Mutating a nanobody against a YcfA-like protein

The target is a YcfA-like protein from Prevotellaceae: MAVNNFIVTFASSNEDKVFFKRTKIMKYSELYRKLKKAGCFLLRHGGRHDIWSNPANGKSAVVPRHGTGEVPQGTLKSIYQELGL

The starting nanobody, numbered sequentially along its chain, is: EVQLVESGGGLVEAGGSLRLSCVASGLTSPLNSMAWFRQVPGQEREFVSHINWIVDTTYYADSVKGRFTISRDNAKNAMYLQMNELKPDDTAVYYCAATTRTPRDPYSPEGYAFWGQGTQVTVSS

A model of the two together, with the target as the first chain:
């Protein structure tokens, strides 16, 4: 889970990339906390997905309910974009 | 009182680079977002770039994509704009803007409650 693309601190060449990794892997539980901190809220439950709303701009996004799961980077980017964050 | 102080402006030849800084102080609430706008006399303020302080997303006006990079230092409440490949059309007063609430439209000046006094960037041909 956390090791994929995991990184710490920094090298100057491509060969050094093998020996250090620093990528923050966001879990859905952290995503939910960040969405709340950014002013969004859970509008309603669905089956495996919830609808979140950004009241500042009226936008919403479908967000998987998957507490301990990792958020794929493409999914994270899409959720932020759909909420206007 | 919240204060935003810009620095790093100046005169530079076309093709050159500048790095702008903006430091926020006096905050009584956490930052939500910061942005750069620019203005040429007689024109409306134009969106340049935005960074969301909570989720770290960044956005750029089409005219600066690939040339400008917005970044931040959370510990210093500081935002930066690295401006590369500067063109005469980039000449403007650059303003730092900030909000502690989620903006309705992050690309519009109305989304931001706090503003710096501006720093002049002049790009000669």
């Amino acid at each position: 889970m956390a090791v994929n693309n995991f990184i710490v601190t920094f090298a100057s060449s491509n060969e050094d990339k093998v020996f250090f990794k620093r990528t923050k892997i966001m879990k859905y539980s952290e995503l939910y906390r960040k969405l709340k901190k950014a002013g969004c809220f859970l509008l309603r439950h669905g089956g495996r997905h919830d609808i979140w709303s950004n009241p500042a701009n009226g936008k919403s996004a479908v967000v998987p309910r998957h507490g301990t799961g990792e958020v794929p980077q493409g999914t994270l980017k899409s959720i932020y974009q759909e909420l206007g964050l | 009182e919240v204060q935003l102080v810009e620095s790093g402006g100046g005169l530079v030849e076309a093709g050159g680079s500048l790095r702008l800084s903006c430091v926020a102080s006096g905050l009584t609430s956490p930052l939500n977002s910061m942005a750069w706008f620019r203005q040429v006399p007689g024109q409306e303020r134009e969106f340049v770039s935005h960074i969301n302080w909570i989720v770290d997303t960044t956005y750029y006006a089409d005219s600066v994509k690939g040339r400008f990079t917005i970044s931040r230092d959370n510990a210093k409440n500081a935002m930066y704009l690295q401006m590369n490949e500067l063109k005469p059309d980039d000449t403007a007063v650059y303003y730092c803007a900030a909000t502690t609430r989620t903006p309705r439209d992050p690309y519009s000046p109305e989304g931001y409650a706090f503003w710096g006094q501006g720093t002049q960037v002049t790009v000669s041909s």

Every structure and binding effect described here is predicted by computer, not measured.

Q: Asn52, in the binder's CDR2 loop, only grazes target Leu85. Is Asn52Val harmful or helpful to the complex?

A: Very harmful, the prediction says. The variant has no reliable binding pose. So faint a contact hardly explains this; perhaps branched, nonpolar valine disturbs the loop's shape.

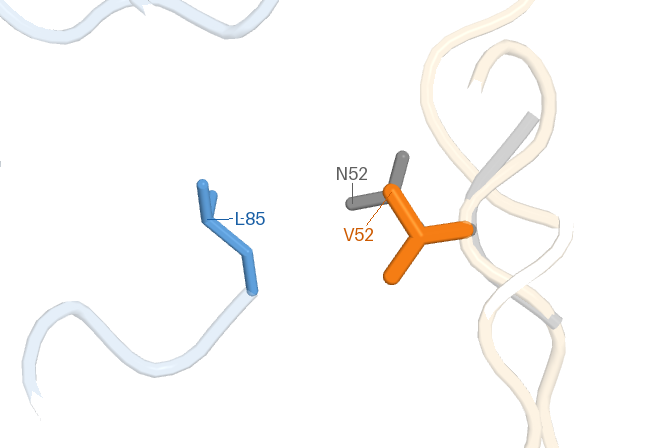
Asn52Val is laid onto the earlier pose near target Leu85, with the old side chain gray, the new one orange and the target blue. These views use one predicted model apiece and draw its polar contacts as dashes; some don't hold up in repeat predictions, and the text doesn't count them.

Q: Thr102, in CDR3, hydrogen-bonds to the backbone of target Ala38 and rests against Ala56. Would Thr102Tyr be a step backward?

A: Yes, predicted binding worsens greatly. No convincing complex forms, probably because the aromatic ring is too large for threonine's place.

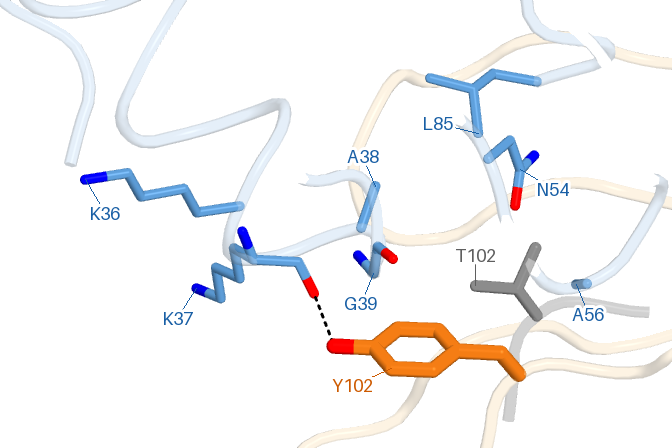
Thr102Tyr is shown with target residues including Ala38, Gly39, Asn54 and Ala56.

Q: Back at binder Asn52, with its faint touch on target Leu85, could you say whether Asn52Ser is favourable?

A: It is predicted to be neutral, and is not kept. The binder shifts, and serine makes no lasting contact. This position seems to tolerate a small polar residue better than valine.

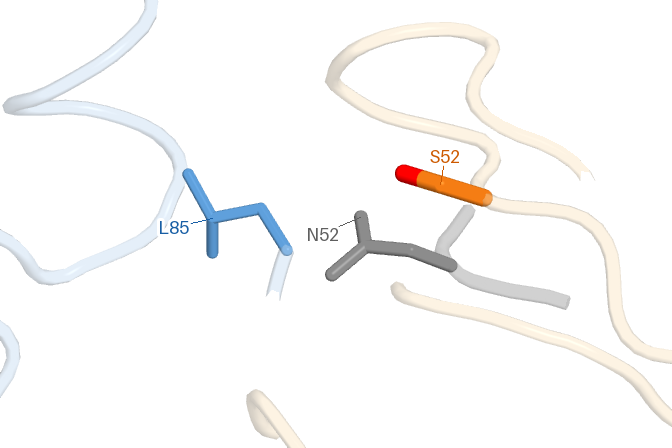
Asn52Ser is shown with target Leu85.

Q: Val55, in CDR2, sits against target Tyr80 and Leu85. Is Val55Trp harmful or helpful?

A: Very harmful to the modelled complex. The binder cannot be placed with confidence, which suggests that this hydrophobic patch has no room for tryptophan's double ring.

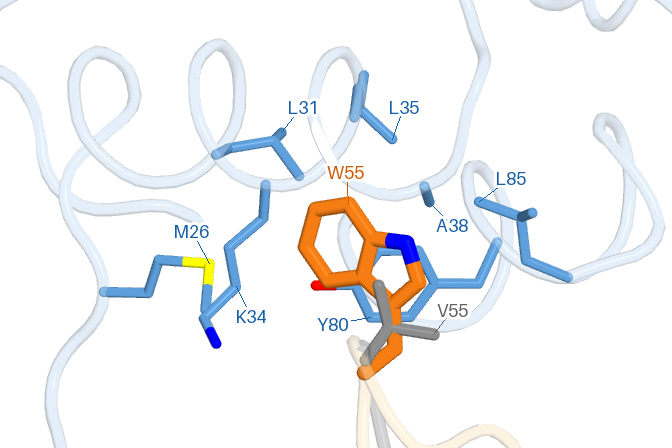
Val55Trp is laid onto the earlier pose among target residues including Lys34, Tyr80 and Leu85.

Q: Binder Ile54 lies along a target helix, touching Lys37 and Ala38 while its own backbone hydrogen-bonds to Lys34. Would Ile54Trp be a step backward?

A: Yes, a large one in predicted binding. No dependable pose emerges. The extra bulk may hold CDR2 away from the helix.

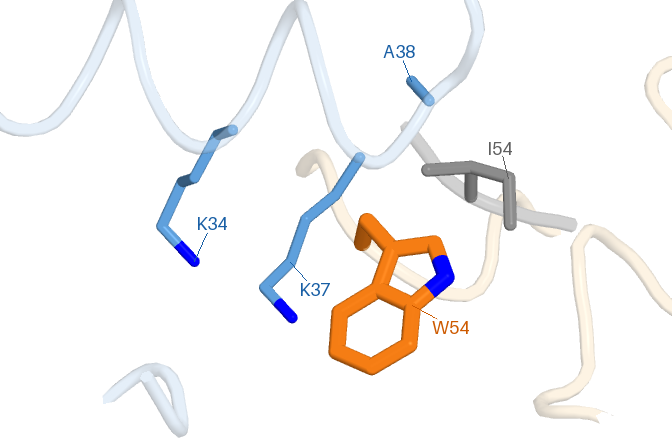
Ile54Trp is shown with target Lys34, Lys37 and Ala38.

Q: Arg104, in CDR3, leans on target Ala56 and hydrogen-bonds to its backbone. Is Arg104Trp a favourable change?

A: No, it is predicted to be unfavourable. The pose becomes uncertain. A rigid ring probably cannot follow this target loop as flexible arginine does.

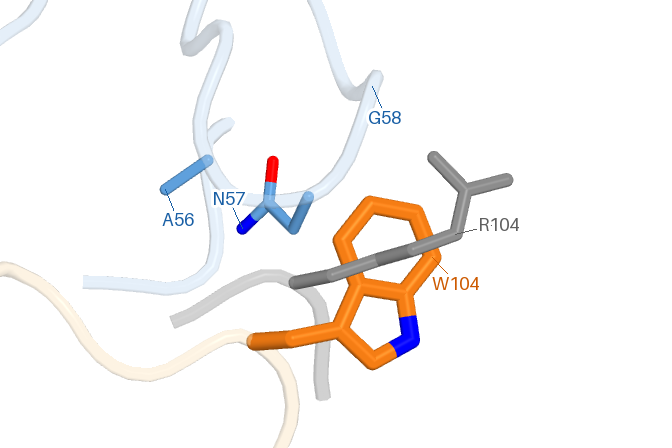
Arg104Trp is shown with target Ala56, Asn57 and Gly58.

Q: Asn32, in CDR1, just brushes target Ala38. Is Asn32Gln harmful or helpful?

A: Helpful, by prediction, and this variant becomes the working design. Gln32 hydrogen-bonds to the backbone of target Lys37. One extra methylene likely brings the same amide group within reach.

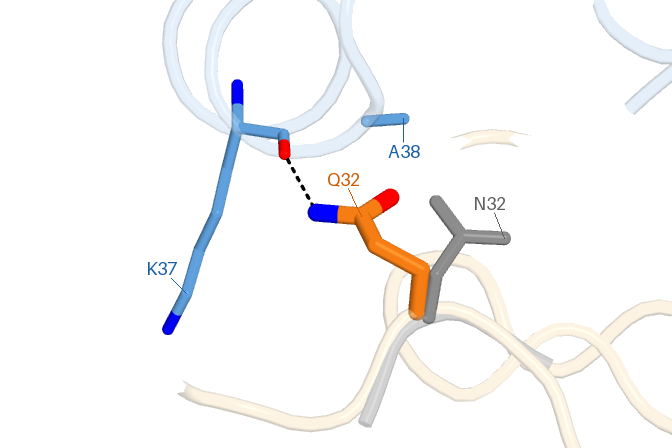
Asn32Gln is shown with target Lys37 and Ala38.

Q: Binder Thr102 still bonds to the target's Ala38 backbone and touches Ala56. Would Thr102Asn set the working design back?

A: No, predicted binding more or less stands still, and threonine stays. In a shifted pose, asparagine keeps both contacts, meets target Gly39 and hydrogen-bonds to Asn54. A compact polar group seems sufficient, and the added contacts bring no clear gain.

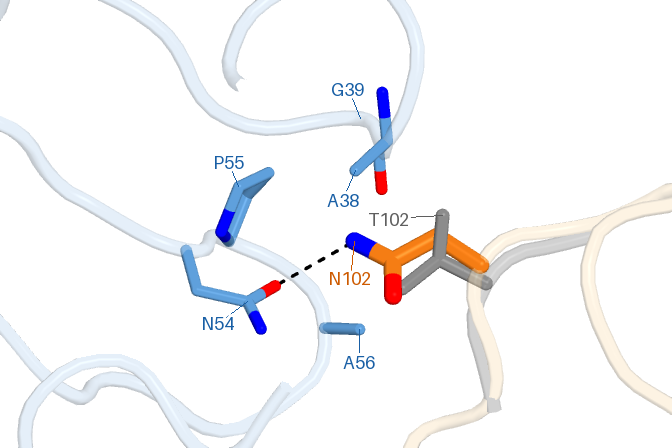
Thr102Asn is shown with target residues including Ala38, Gly39, Asn54 and Ala56.

Q: Binder Ile54 touches target Lys37 and Ala38 and bonds through its backbone to Lys34. Could you say whether Ile54Val is favourable?

A: It is computed to be neutral, so isoleucine remains. Valine keeps the packing, though not the hydrogen bond. A modest aliphatic side chain is apparently what matters here.

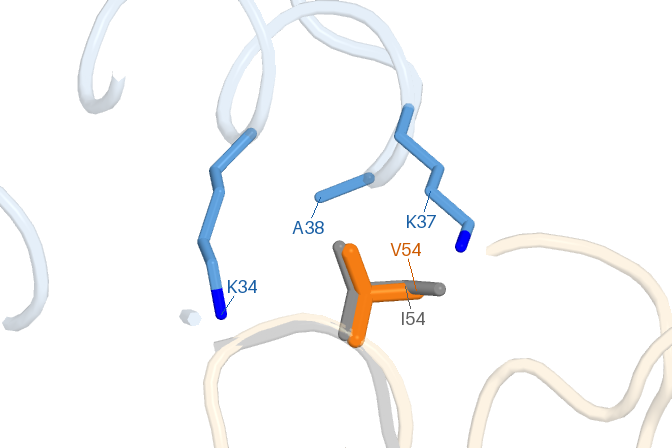
Ile54Val is shown with target Lys34, Lys37 and Ala38.

Q: In the working design, Arg104 simply rests on target Ala56. Is Arg104Asn harmful or helpful?

A: Harmful to predicted binding. Asparagine only skims target Ala56 and Asn57. Since tryptophan also does worse, the position may need both length and flexibility.

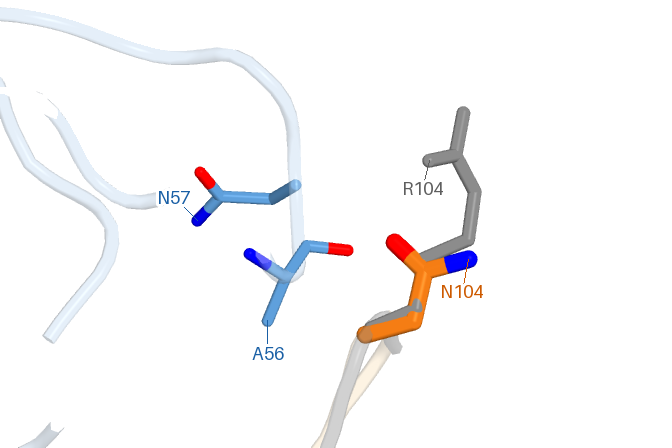
Arg104Asn is shown with target Ala56 and Asn57.

Q: Binder Ile54 still meets the target helix at Lys34, Lys37 and Ala38. Would Ile54Phe be a step backward?

A: Yes, modelled binding worsens sharply, and no trustworthy pose is found. With valine tolerated and both aromatics failing, the space beside the helix looks too tight for a ring.

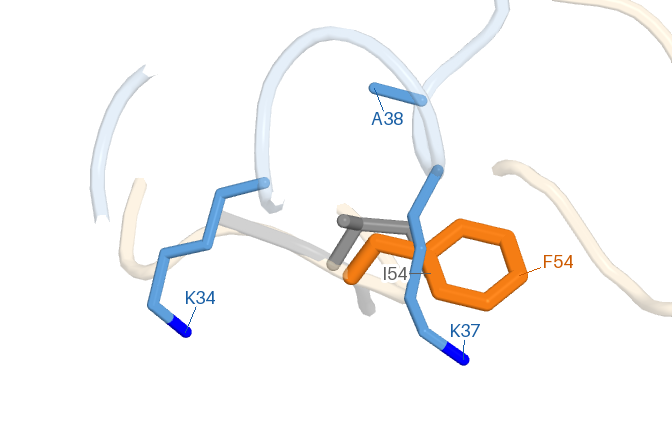
Ile54Phe is shown with target Lys34, Lys37 and Ala38.

Q: Binder Val55 nestles against target Tyr80 and Leu85. Is Val55Thr a favourable change?

A: No, the prediction is unfavourable. Threonine has nearly the same shape and touches the same residues, but replaces a methyl with a hydroxyl. Burying that polar group in a hydrophobic patch is the likely cost.

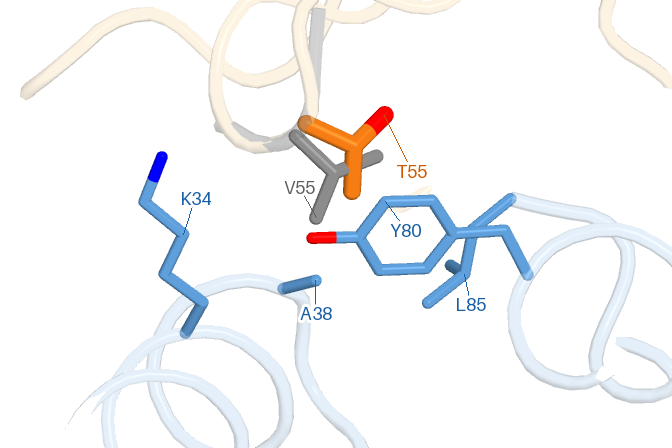
Val55Thr is shown with target Lys34, Ala38, Tyr80 and Leu85.

Q: Binder Thr102 has its hydrogen bond to the target's Ala38 backbone and its contact with Ala56. Is Thr102Leu harmful or helpful?

A: Harmful, as modelled. Leucine lies against target Ala38, Gly39, Asn54 and Ala56, but the hydrogen bond is gone. Threonine and asparagine both make that bond, and extra packing apparently cannot replace it.

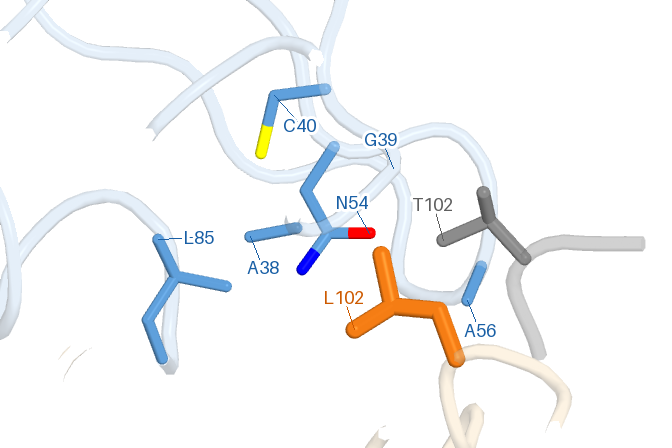
Thr102Leu is shown with target residues including Ala38, Gly39, Asn54 and Ala56.

Q: Leu31, in CDR1, has no consistent contact with the target. Would Leu31Pro be a step backward?

A: Yes, predicted binding worsens. Proline has no such contact either, so contacts do not explain the result. Its ring may constrain the backbone next to binder Gln32.

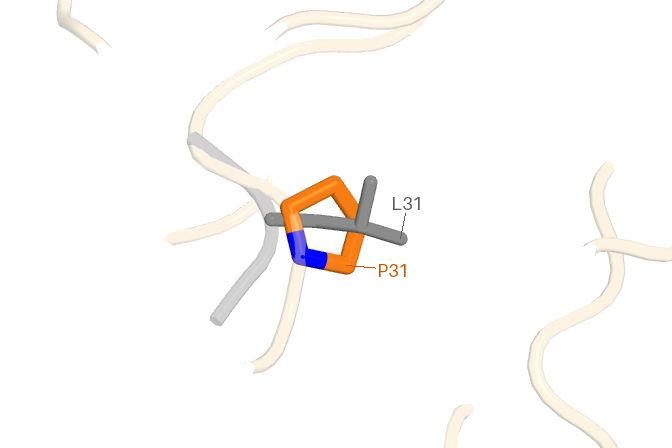
Leu31Pro is shown with the old binder laid onto the new pose and no target residue close enough to draw.

Q: Pro106, in CDR3, makes no stable contact with the target. Could you say whether Pro106Lys is favourable?

A: Yes, it is predicted to be favourable, and it joins Asn32Gln in the working design. Lysine hydrogen-bonds to the backbone of target Gly84, while the pose shifts and binder Arg104 loses its packing against target Ala56. The long, amine-tipped side chain probably supplies reach, and removing proline may also free the loop.

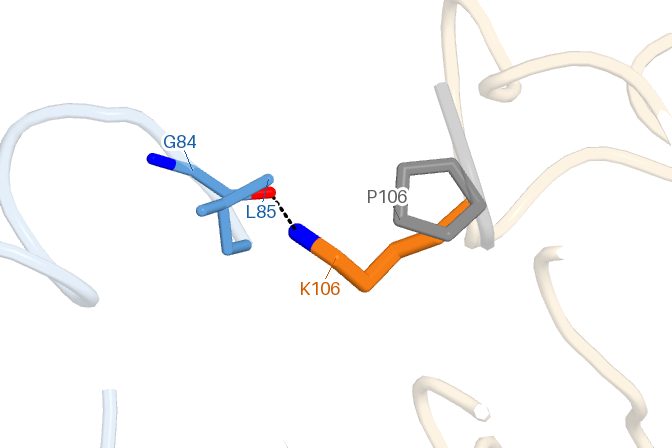
Pro106Lys is shown near target Gly84 and Leu85, with the old binder laid onto the new pose.

Q: Thr58, in CDR2, scarcely reaches target Val8. Is Thr58Ala harmful or helpful?

A: Helpful to predicted binding, and it too enters the working design. The pose shifts, and the backbone of Ala58 hydrogen-bonds to that of target Phe19. Binder Thr57 gains packing against target Val18 and Phe20, as does binder Asn52 against target Leu85. A smaller side chain plausibly lets the two backbones approach.

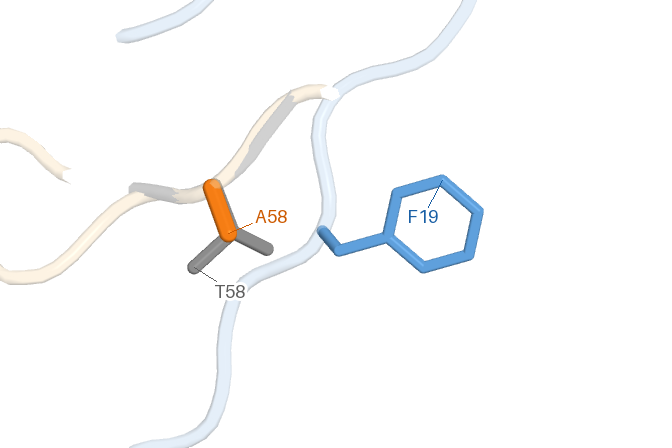
Thr58Ala is shown near target Phe19, with the old binder laid onto the new pose.

Q: Binder Thr57 now sits among target Val18, Phe20 and Tyr80 and hydrogen-bonds to the Leu85 backbone. Would Thr57Gln be a step backward?

A: Yes, computed binding is far worse. Glutamine touches Tyr80 and Leu85 but lacks the hydrogen bond. The binder moves, its Ala58 loses the bond to target Phe19, and its Tyr59 trades target Lys17 and Val18 for Gln81. The longer side chain probably pries this region apart.

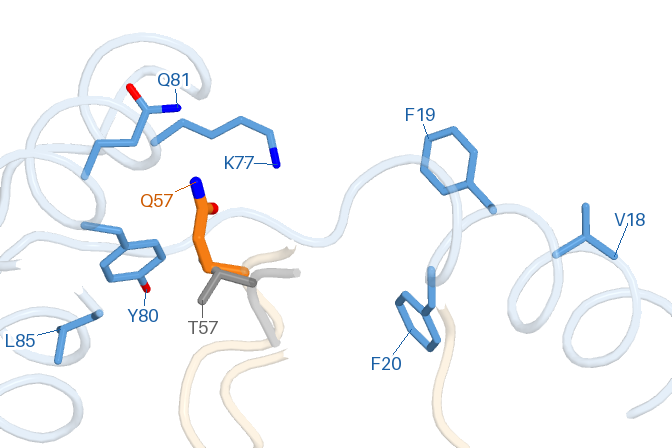
Thr57Gln is shown with target residues including Val18, Phe20, Tyr80 and Leu85.

Q: Tyr107, in CDR3, lies against target Glu15 and hydrogen-bonds to its backbone. Is Tyr107Glu a favourable change?

A: No, it is predicted to be strongly unfavourable. Glutamate finds no lasting partner, and in the altered pose binder Thr57 and Ala58 lose hold of target Val18, Phe19 and Phe20. Losing the ring and placing a negative charge near target Glu15 and Asp16 may both contribute.

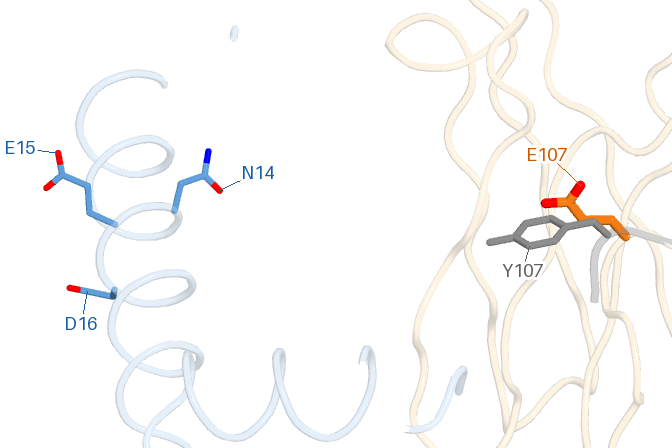
Tyr107Glu is shown with target Asn14, Glu15 and Asp16.

Q: Tyr59, in CDR2, contacts target Lys17, Val18 and Leu85 and hydrogen-bonds to the Leu85 backbone. Is Tyr59Leu harmful or helpful?

A: Very harmful in the prediction. Leucine makes no steady contact and the pose changes. Binder Ile54 gains packing against target Lys34, but binder Thr57 and Ala58 again lose target Val18, Phe19 and Phe20. Tyrosine's ring and hydroxyl seem to bridge two target segments in a way leucine cannot.

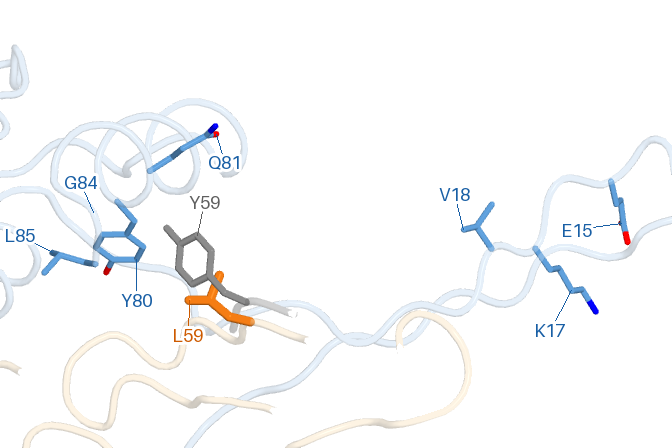
Tyr59Leu is shown with target residues including Lys17, Val18 and Leu85.

The best design carries Asn32Gln, Thr58Ala and Pro106Lys, and is predicted to bind far better than the starting nanobody, with a confidently modelled interface: EVQLVESGGGLVEAGGSLRLSCVASGLTSPLQSMAWFRQVPGQEREFVSHINWIVDTAYYADSVKGRFTISRDNAKNAMYLQMNELKPDDTAVYYCAATTRTPRDKYSPEGYAFWGQGTQVTVSS

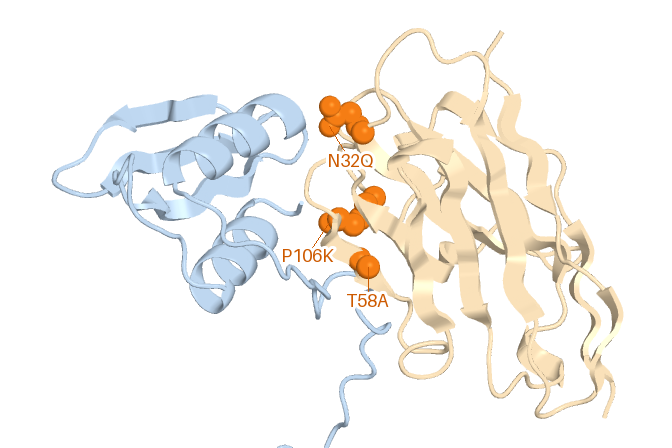
The final complex has the target in pale blue and the binder in pale orange, with Gln32, Ala58 and Lys106 as orange spheres.

The predictions favour a binder whose CDR2 carries much of the interface. They prefer isoleucine or valine at 54 against target Lys37 and Ala38, and small, nonpolar valine at 55 against target Tyr80 and Leu85. Compact Thr57 and aromatic Tyr59 link target Leu85 to the loop around Val18. Alanine at 58 appears to allow backbone pairing with target Phe19, which the binder's framework Tyr60 also touches. Asparagine or serine suits position 52.

Elsewhere, the predictions favour side chains that hydrogen-bond to the target's backbone: binder Gln32 to Lys37, a small polar residue at 102 to Ala38, Lys106 to Gly84 and Tyr107 to Glu15. Long, flexible arginine is preferred at 104, and in the final model it again rests on target Ala56.

On the binder, the changes to avoid are aromatic bulk at 54, 55, 102 or 104, a polar group at 55, and nonpolar replacements at 52 or 102. The predictions also count against proline at 31, lengthening 57, shortening 104, and giving up the tyrosines at 59 and 107.